# Substitutions in a minibinder against an NlpE-like protein

The target is an NlpE-like protein from Cecembia.

Target sequence: MRNTILFLLLSFTFSSCDRTSEKDSYYLYLEEILGKSPDESKQYVLVSDYSCSSCKEQVYREIEEKANNKVYIILQPRNKLVLRERFQDAIFENRLFIDTSRLNLEMNLVMDKAMELDFQEGKWILLEMEGEL

Starting binder sequence: NPFMDFLRAEKRERNGGELTMEDNQILAGISGEMRHLEKLRRRLAEAPESDEEERRLLRETIEMHKRNKMSMIEELLQ

Predicted complex (target, then binder):
Amino acid sequence: MRNTILFLLLSFTFSSCDRTSEKDSYYLYLEEILGKSPDESKQYVLVSDYSCSSCKEQVYREIEEKANNKVYIILQPRNKLVLRERFQDAIFENRLFIDTSRLNLEMNLVMDKAMELDFQEGKWILLEMEGEL
Amino acid sequence: NPFMDFLRAEKRERNGGELTMEDNQILAGISGEMRHLEKLRRRLAEAPESDEEERRLLRETIEMHKRNKMSMIEELLQ
């Protein structure tokens, strides 16, 4: 008898072997902005510089207070120089990144309030930040 | 909202076509400012006349939102 049946059984086991997690679109976005893999223990807050004044200023004050486990990403900066001057400490400490890539537009993320990326159950999920403004 | 409809129509005409995703982000910001202005003006109308500090802060906040809204409209229609 030929060993054909044994080879078929082995091929089934190989097809299910490697389960290294695929990088999701939020992971790839964070990797591009950060220049390295995102830290799964942190929360990444996204806020558009085109958000309403009270909406973005609440987040901007959080960046300045620096008493949390969050990293901030300001999308679509309207004036990079002003943002860099205001947030120079946060940028130096890698607590704030300014995203000029426009990748959020390719992902169809149009935001009028801040959003948060949390790592849960092996992937990054996007949540709307709760807040009264 | 008739005003937002007007802005979308004006931008489409200037583009000679559909709104871009960047246009939509700016429009979302303008819409957000308009919603907050409505809330703030209501709060100001309801604030007791004797609460001078709250009324002053509300007026200043309203002016900030108005300026940002106008700035975004100018950017949209450039």

All structures and effects described here come from computation, and none has been measured in an experiment.

## Gly32Asp

Gly32Asp, in helix 2 of the binder, is predicted to bind worse than the starting design, which remains the parent sequence. Gly32 only grazes target Cys52, and with aspartate there the model cannot place the binder reliably. Glycine has no side chain, so a plausible reading is that the helix passes too close to the target to accommodate one.

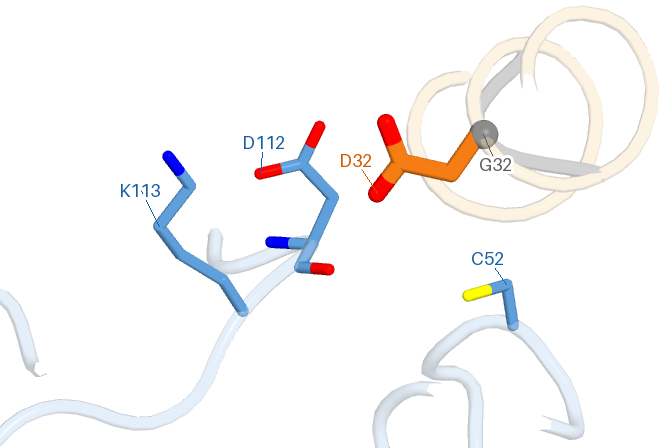
Gly32Asp overlaid on the parent pose, with the old residue in gray, the new side chain in orange and target Cys52, Asp112 and Lys113 in blue. Each close-up shows one of several predicted models, with close polar atoms joined by dashes; the description keeps to bonds found in a majority of the models.

## Met64Arg

Met64Arg, in helix 3, is predicted to be harmless but brings no gain, so it is not kept. Methionine rests against target Ser53, whereas arginine only brushes it. That packing apparently contributes little.

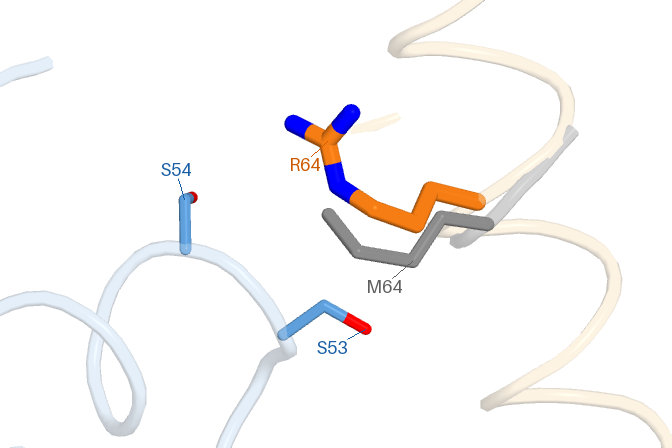
Met64Arg beside target Ser53 and Ser54.

## Asn24Gln

With Asn24Gln in helix 2, predicted binding is about the same, and the parent sequence stands. Both amides make only glancing contact with target Val110, so the extra methylene group adds no real interaction.

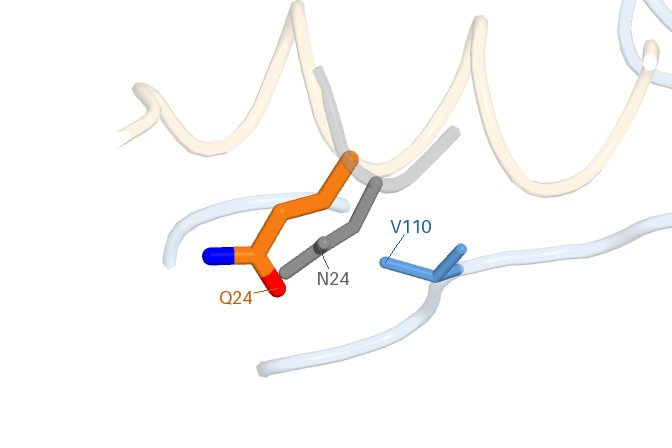
Asn24Gln with target Val110.

## Glu33Leu and Ser71Glu

The mutant combining Glu33Leu in helix 2 and Ser71Glu in helix 3 is less likely to bind, by the model, and is set aside. In the parent sequence, Glu33 lies against target Cys52 and hydrogen-bonds to the backbone and side chain of target Ser53, while Ser71 hydrogen-bonds to target Arg78. The mutant has no dependable modelled arrangement. Leucine cannot make glutamate's hydrogen bonds, but this pair alone cannot tell us which substitution is responsible.

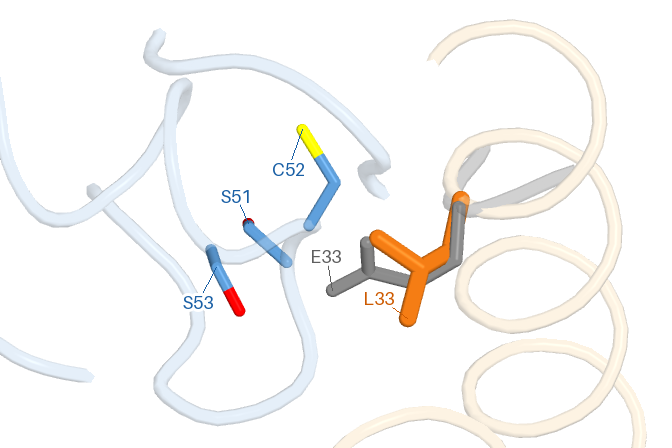
Glu33Leu from the double mutant, overlaid on the parent pose near target Ser51, Cys52 and Ser53.

## Glu33Gln

Glu33Gln is predicted to be harmful and is dropped. Glutamine keeps the size of glutamate and can still form hydrogen bonds, yet the model no longer settles on a binding mode. This suggests that the site at target Ser53 prefers a charged carboxylate, a strong acceptor for backbone NH and hydroxyl groups.

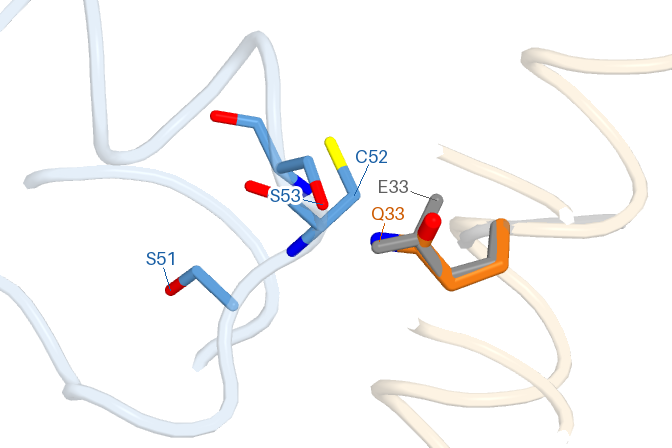
Glu33Gln superimposed on the parent pose, with target Ser51, Cys52 and Ser53.

## Gln25Ile and Glu33Thr

Together, Gln25Ile and Glu33Thr in helix 2 give a mutant that is predicted to bind worse, leaving the parent sequence in place. Binder Gln25 sits against target Gln76 and Val110 and hydrogen-bonds to the backbone of target Met111. Isoleucine's side chain cannot make that bond, and threonine lacks the charge and reach of Glu33. Either loss could matter, and the modelled complex is too uncertain to show new contacts.

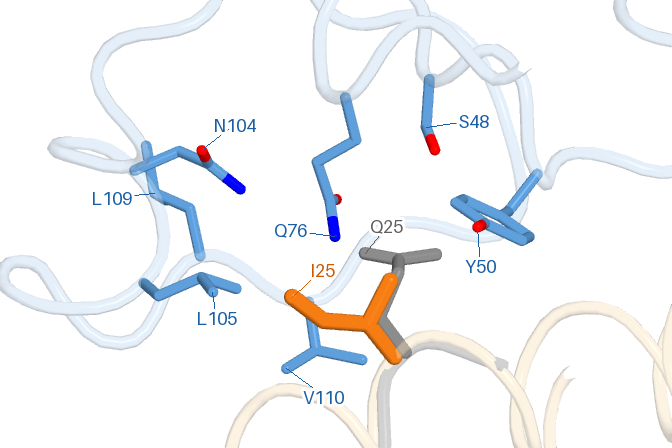
Gln25Ile overlaid on the parent pose, among target residues including Ser48, Tyr50, Gln76 and Val110.

## Asn24Phe

Asn24Phe is predicted to be neutral and is not adopted. The aromatic ring merely skims target Val110, as asparagine does. Extra hydrophobic bulk presumably helps only where it can settle against the target, and position 24 seems too peripheral.

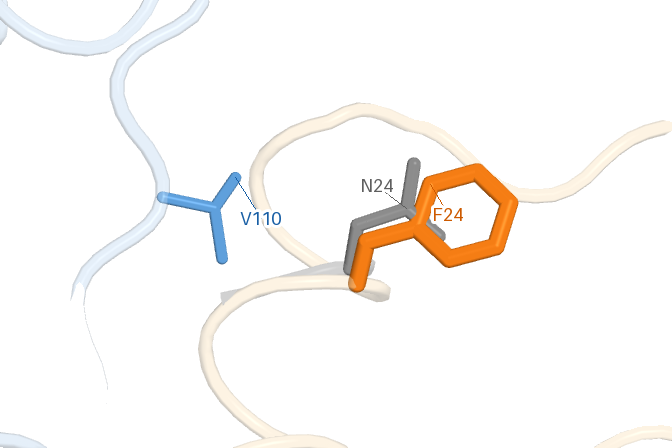
Asn24Phe next to target Val110.

## Glu33Leu

On its own, Glu33Leu is predicted to bind worse, and it is discarded. It removes the group that hydrogen-bonds to target Ser53, and the binder's placement becomes uncertain. This substitution is therefore unfavorable even without Ser71Glu, whose own effect remains unknown.

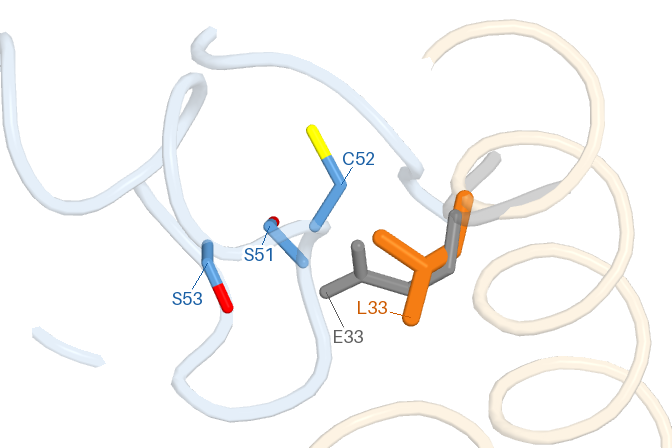
The single substitution Glu33Leu laid over the parent pose, with target Ser51, Cys52 and Ser53.

## Ala28Leu

Ala28Leu, in helix 2, is predicted to bind much better, and this mutant becomes the parent sequence. Alanine scarcely reaches target Val110 and Asp112, whereas leucine nestles against target Val110 and Met111. Nearby, binder Met21 gains packing with Val110, while binder Gln25 loses its contact with target Gln76.

The likely explanation is that leucine fills space left empty by alanine and covers a nonpolar stretch of target loop. Compare Asn24Phe: both substitutions add hydrophobic bulk near Val110, but only at position 28 does it become real packing.

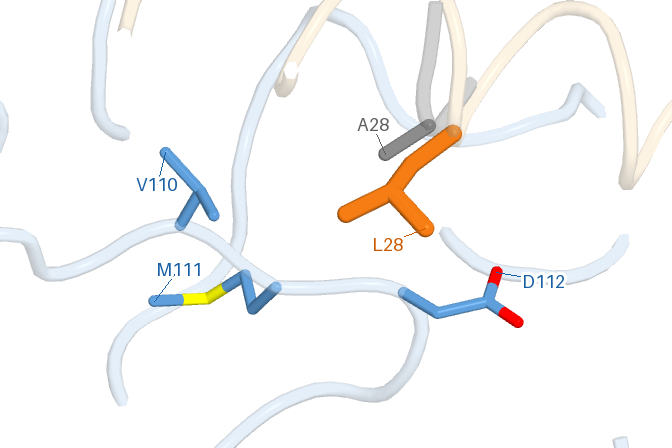
Ala28Leu with target Val110, Met111 and Asp112.

## Asn24Lys and Met34Leu

The helix 2 pair Asn24Lys and Met34Leu is predicted to be helpful, and both substitutions join the parent sequence. Neither position holds a persistent contact with the target before or after, so the contacts do not explain the gain. Nor can it be assigned to one of the two.

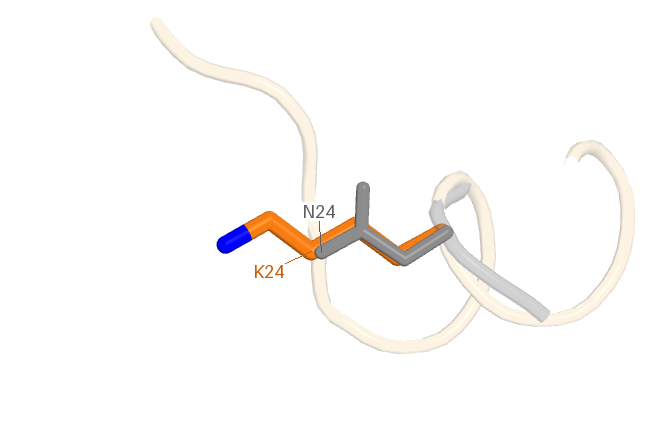
Asn24Lys, with no target residue near enough to be drawn.

## Glu33Phe

Glu33Phe makes the design far less likely to bind, by the model, and is rejected. In the current parent sequence, Glu33 lies against target Cys52 and Ser53 and hydrogen-bonds to the latter. No trustworthy complex emerges with phenylalanine. Its ring cannot replace those hydrogen bonds and may also crowd the loop.

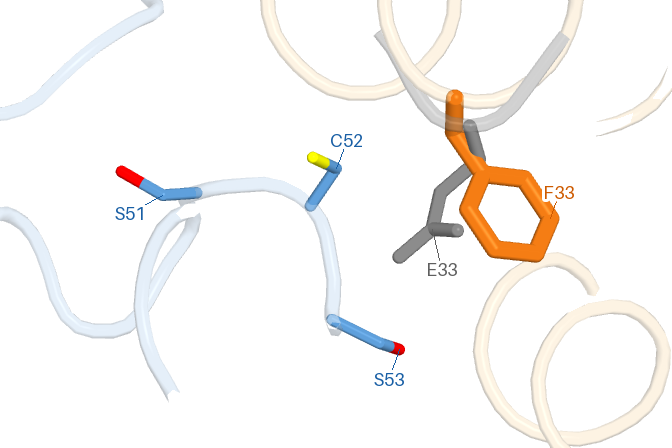
Glu33Phe overlaid on the parent pose beside target Ser51, Cys52 and Ser53.

## Glu75Met

The helix 3 mutant Glu75Met is predicted to bind worse and is not carried forward. Glutamate both packs against and hydrogen-bonds to target Tyr50, and it forms a salt bridge with target Arg78. Methionine retains only the packing, and binder His65 also loses its packing with target Ser53. Covering the tyrosine is apparently not enough without the polar interactions of the carboxylate.

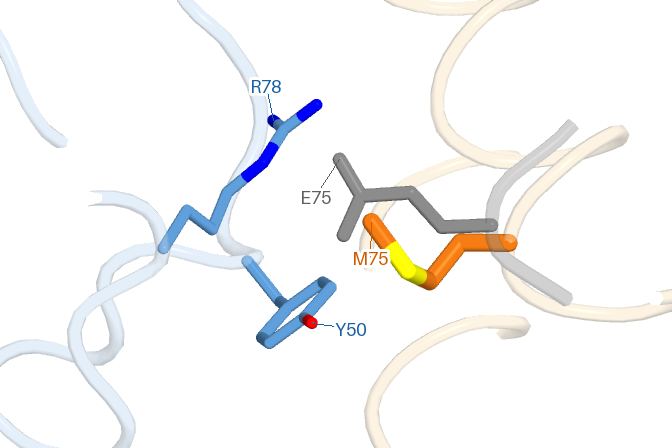
Glu75Met with target Tyr50 and Arg78.

## Leu28Lys and Leu57Arg

Combining Leu28Lys in helix 2 with Leu57Arg in helix 3 is predicted to be very harmful, so both leucines stay. Lys28 still touches target Val110 and Met111 and now reaches target Asp112 as well, which shows that an added contact need not mean a better design.

Placing a charge against nonpolar residues may carry a cost in lost hydration. Position 57 has no lasting target contact in either form, but arginine there could disturb the binder's own fold. The two effects cannot be separated here.

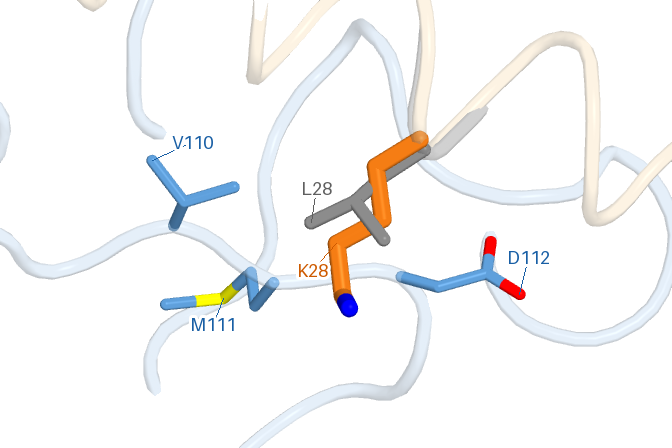
Leu28Lys with target Val110, Met111 and Asp112.

## Gln25Ala

Gln25Ala is predicted to bind worse, and the parent sequence keeps its glutamine. Alanine still meets target Val110 but loses the hydrogen bond to the backbone of target Met111, and binder Met21 no longer packs against Val110.

New contacts appear between binder Leu28 and target Asp112, binder His36 and target Cys55, and binder Lys39 and target Leu133, but they do not compensate. The backbone hydrogen bond probably helps to hold this part of helix 2 in position.

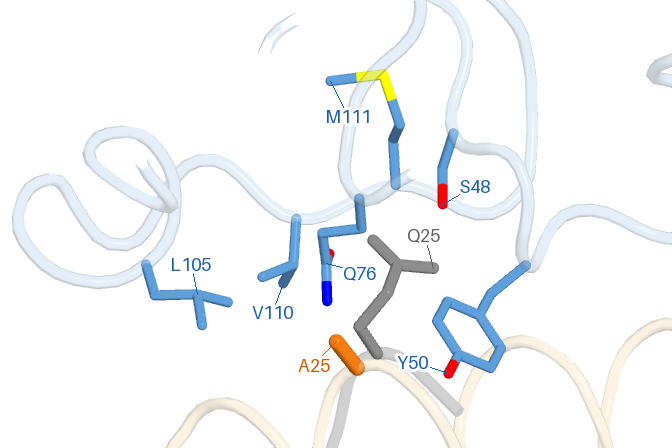
Gln25Ala among target residues including Gln76, Val110 and Met111.

## Arg35Glu

Arg35Glu, a charge reversal in helix 2, is predicted to bind about as well as the parent sequence, which is retained. Arginine forms a salt bridge with target Asp112, while glutamate makes no stable target contact. The bridge seems dispensable, as is often the case when water can compete for both charges.

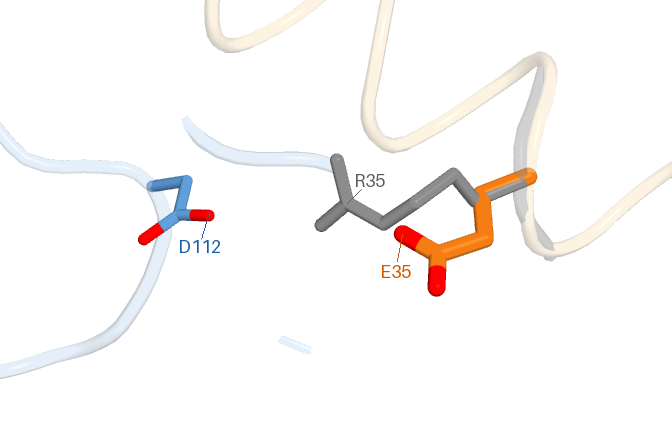
Arg35Glu with target Asp112.

## Ser71Asn and Glu75Ala

With Ser71Asn and Glu75Ala, both in helix 3, the design is less likely to bind, by the model, and neither substitution is kept. Asn71 only grazes target Arg78, to which serine makes a hydrogen bond. Ala75 remains against target Tyr50 but gives up the hydrogen bond to it and the salt bridge with Arg78.

Binder His65 gains a hydrogen bond to target Ser54, which does not offset these losses. The result agrees with Glu75Met, although the share due to Ser71Asn is unknown.

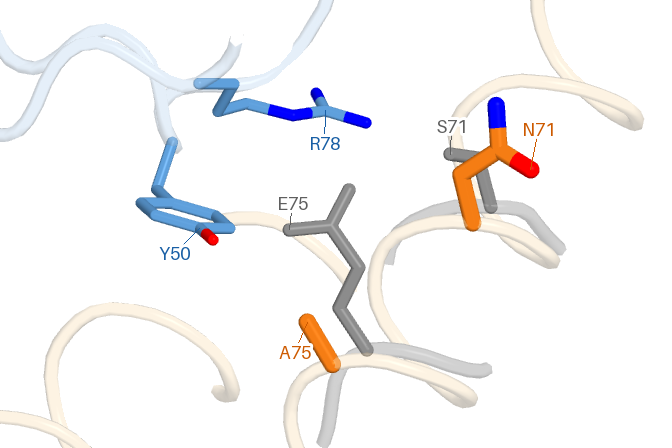
Glu75Ala and Ser71Asn with target Tyr50 and Arg78.

## Glu33Asp

The Glu33Asp mutant is predicted to bind much better and takes over as the parent sequence. Aspartate keeps the packing with target Cys52 and the hydrogen bond to the backbone of target Ser53, but loses the packing and side-chain hydrogen bond with Ser53. Elsewhere, binder His65 gains hydrogen bonds to the backbone and side chain of target Ser54, binder Gln25 now meets target Ser48, and binder Asn68 loses its hydrogen bond to Ser53.

Aspartate is one methylene shorter than glutamate and, unlike leucine, glutamine, threonine and phenylalanine, preserves the carboxylate. A reasonable inference is that a carboxylate bound to the target backbone is the essential feature, and that a shorter tether lets both helices seat more favorably.

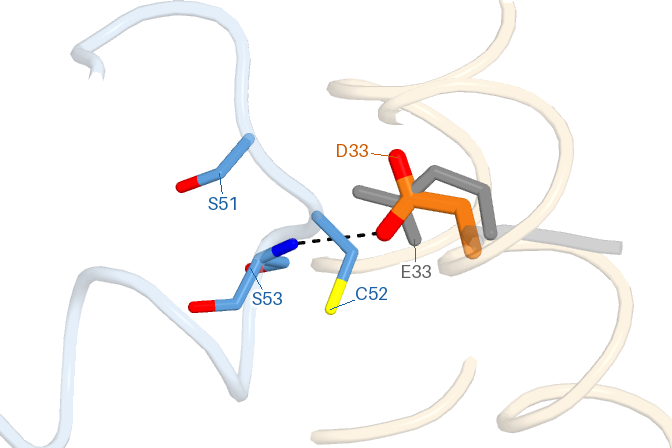
Glu33Asp with target Ser51, Cys52 and Ser53.

## Gly32Tyr and Ser71Glu

The mutant carrying Gly32Tyr and Ser71Glu is predicted to bind much worse and is set aside. Tyrosine presses against target Cys52 and Asp112, which glycine hardly touches, and Glu71 replaces serine's hydrogen bond to target Arg78 with a salt bridge.

These look like local gains, but binder Leu28 trades target Val110 for Asp112, binder Gln25 leaves target Ser48, and binder Arg35 loses its salt bridge with Asp112. The ring may be wedging helix 2 out of position. That would fit Gly32Asp, though a contribution from Ser71Glu cannot be excluded.

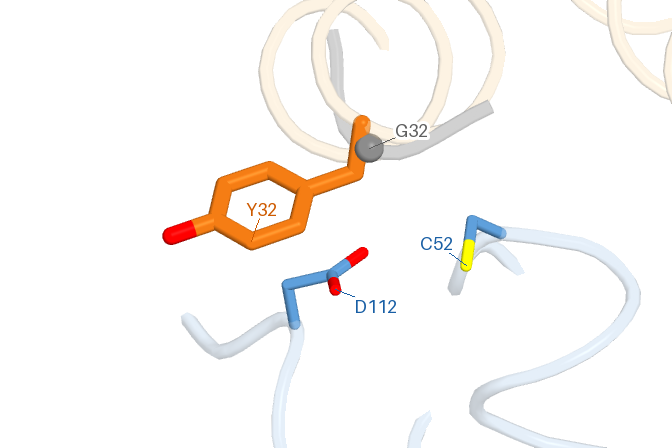
Gly32Tyr with target Cys52 and Asp112.

## Gly29Pro

Gly29Pro, in helix 2, is predicted to be very harmful, and the parent sequence is unchanged. Gly29 lightly touches target Tyr50, Ser51 and Cys52, and with proline the model finds no convincing way to dock the binder. Proline lacks the backbone NH that a helix needs, so it may distort helix 2 as well as crowd the target loop.

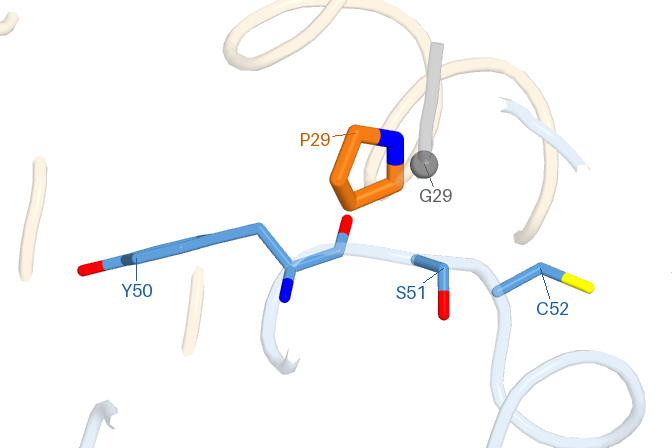
Gly29Pro superimposed on the parent pose, with target Tyr50, Ser51 and Cys52.

## The final design and what the target favors

The best design overall carries Asn24Lys, Ala28Leu, Glu33Asp and Met34Leu. It is predicted to bind much better than the starting design, and its interface is modelled with confidence.

Final binder sequence: NPFMDFLRAEKRERNGGELTMEDKQILLGISGDLRHLEKLRRRLAEAPESDEEERRLLRETIEMHKRNKMSMIEELLQ

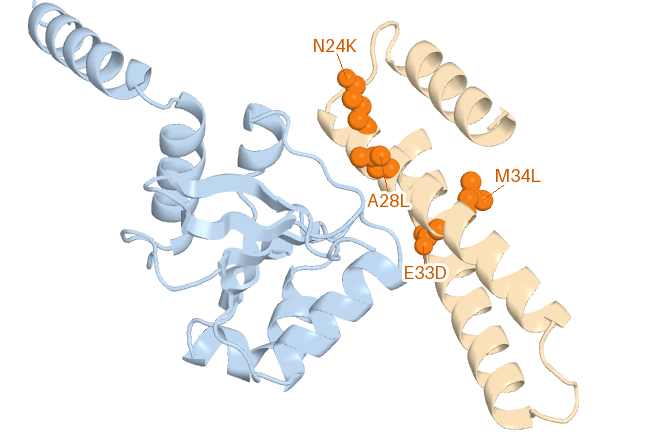
The whole final complex, with the target in pale blue, the binder in pale orange and the side chains that differ from the start as orange spheres.

On helix 2, the predictions favor a carboxylate at position 33, preferably the shorter aspartate, to meet the backbone of target Ser53. They favor a hydrophobic side chain such as leucine at 28 against target Val110 and Met111, and glutamine at 25 to hydrogen-bond to the Met111 backbone. Lys24 and Leu34 are favored as a pair, for reasons the contacts do not reveal.

On helix 3, they favor glutamate at 75 to engage target Tyr50 and Arg78. In the modelled complex, binder Ile26 and Met72 also cover Tyr50, while binder Asn68 and Ser71 hydrogen-bond to Arg78. Binder His65 holds target Ser54, binder Met21 lies across target Leu105, Asn108 and Val110, and binder Glu22 pairs with target Arg102. None of these supporting residues is substituted on its own, so their importance rests mainly on the modelled structure.

Binder positions 24, 35 and 64 tolerate the substitutions tried. The predictions argue against removing the carboxylate at 33 or 75, trimming Gln25 to alanine, or placing proline at 29 or aspartate at 32. With less certainty, because the evidence comes from double mutants, they also argue against a bulky ring at 32 and a positive charge at 28 or 57.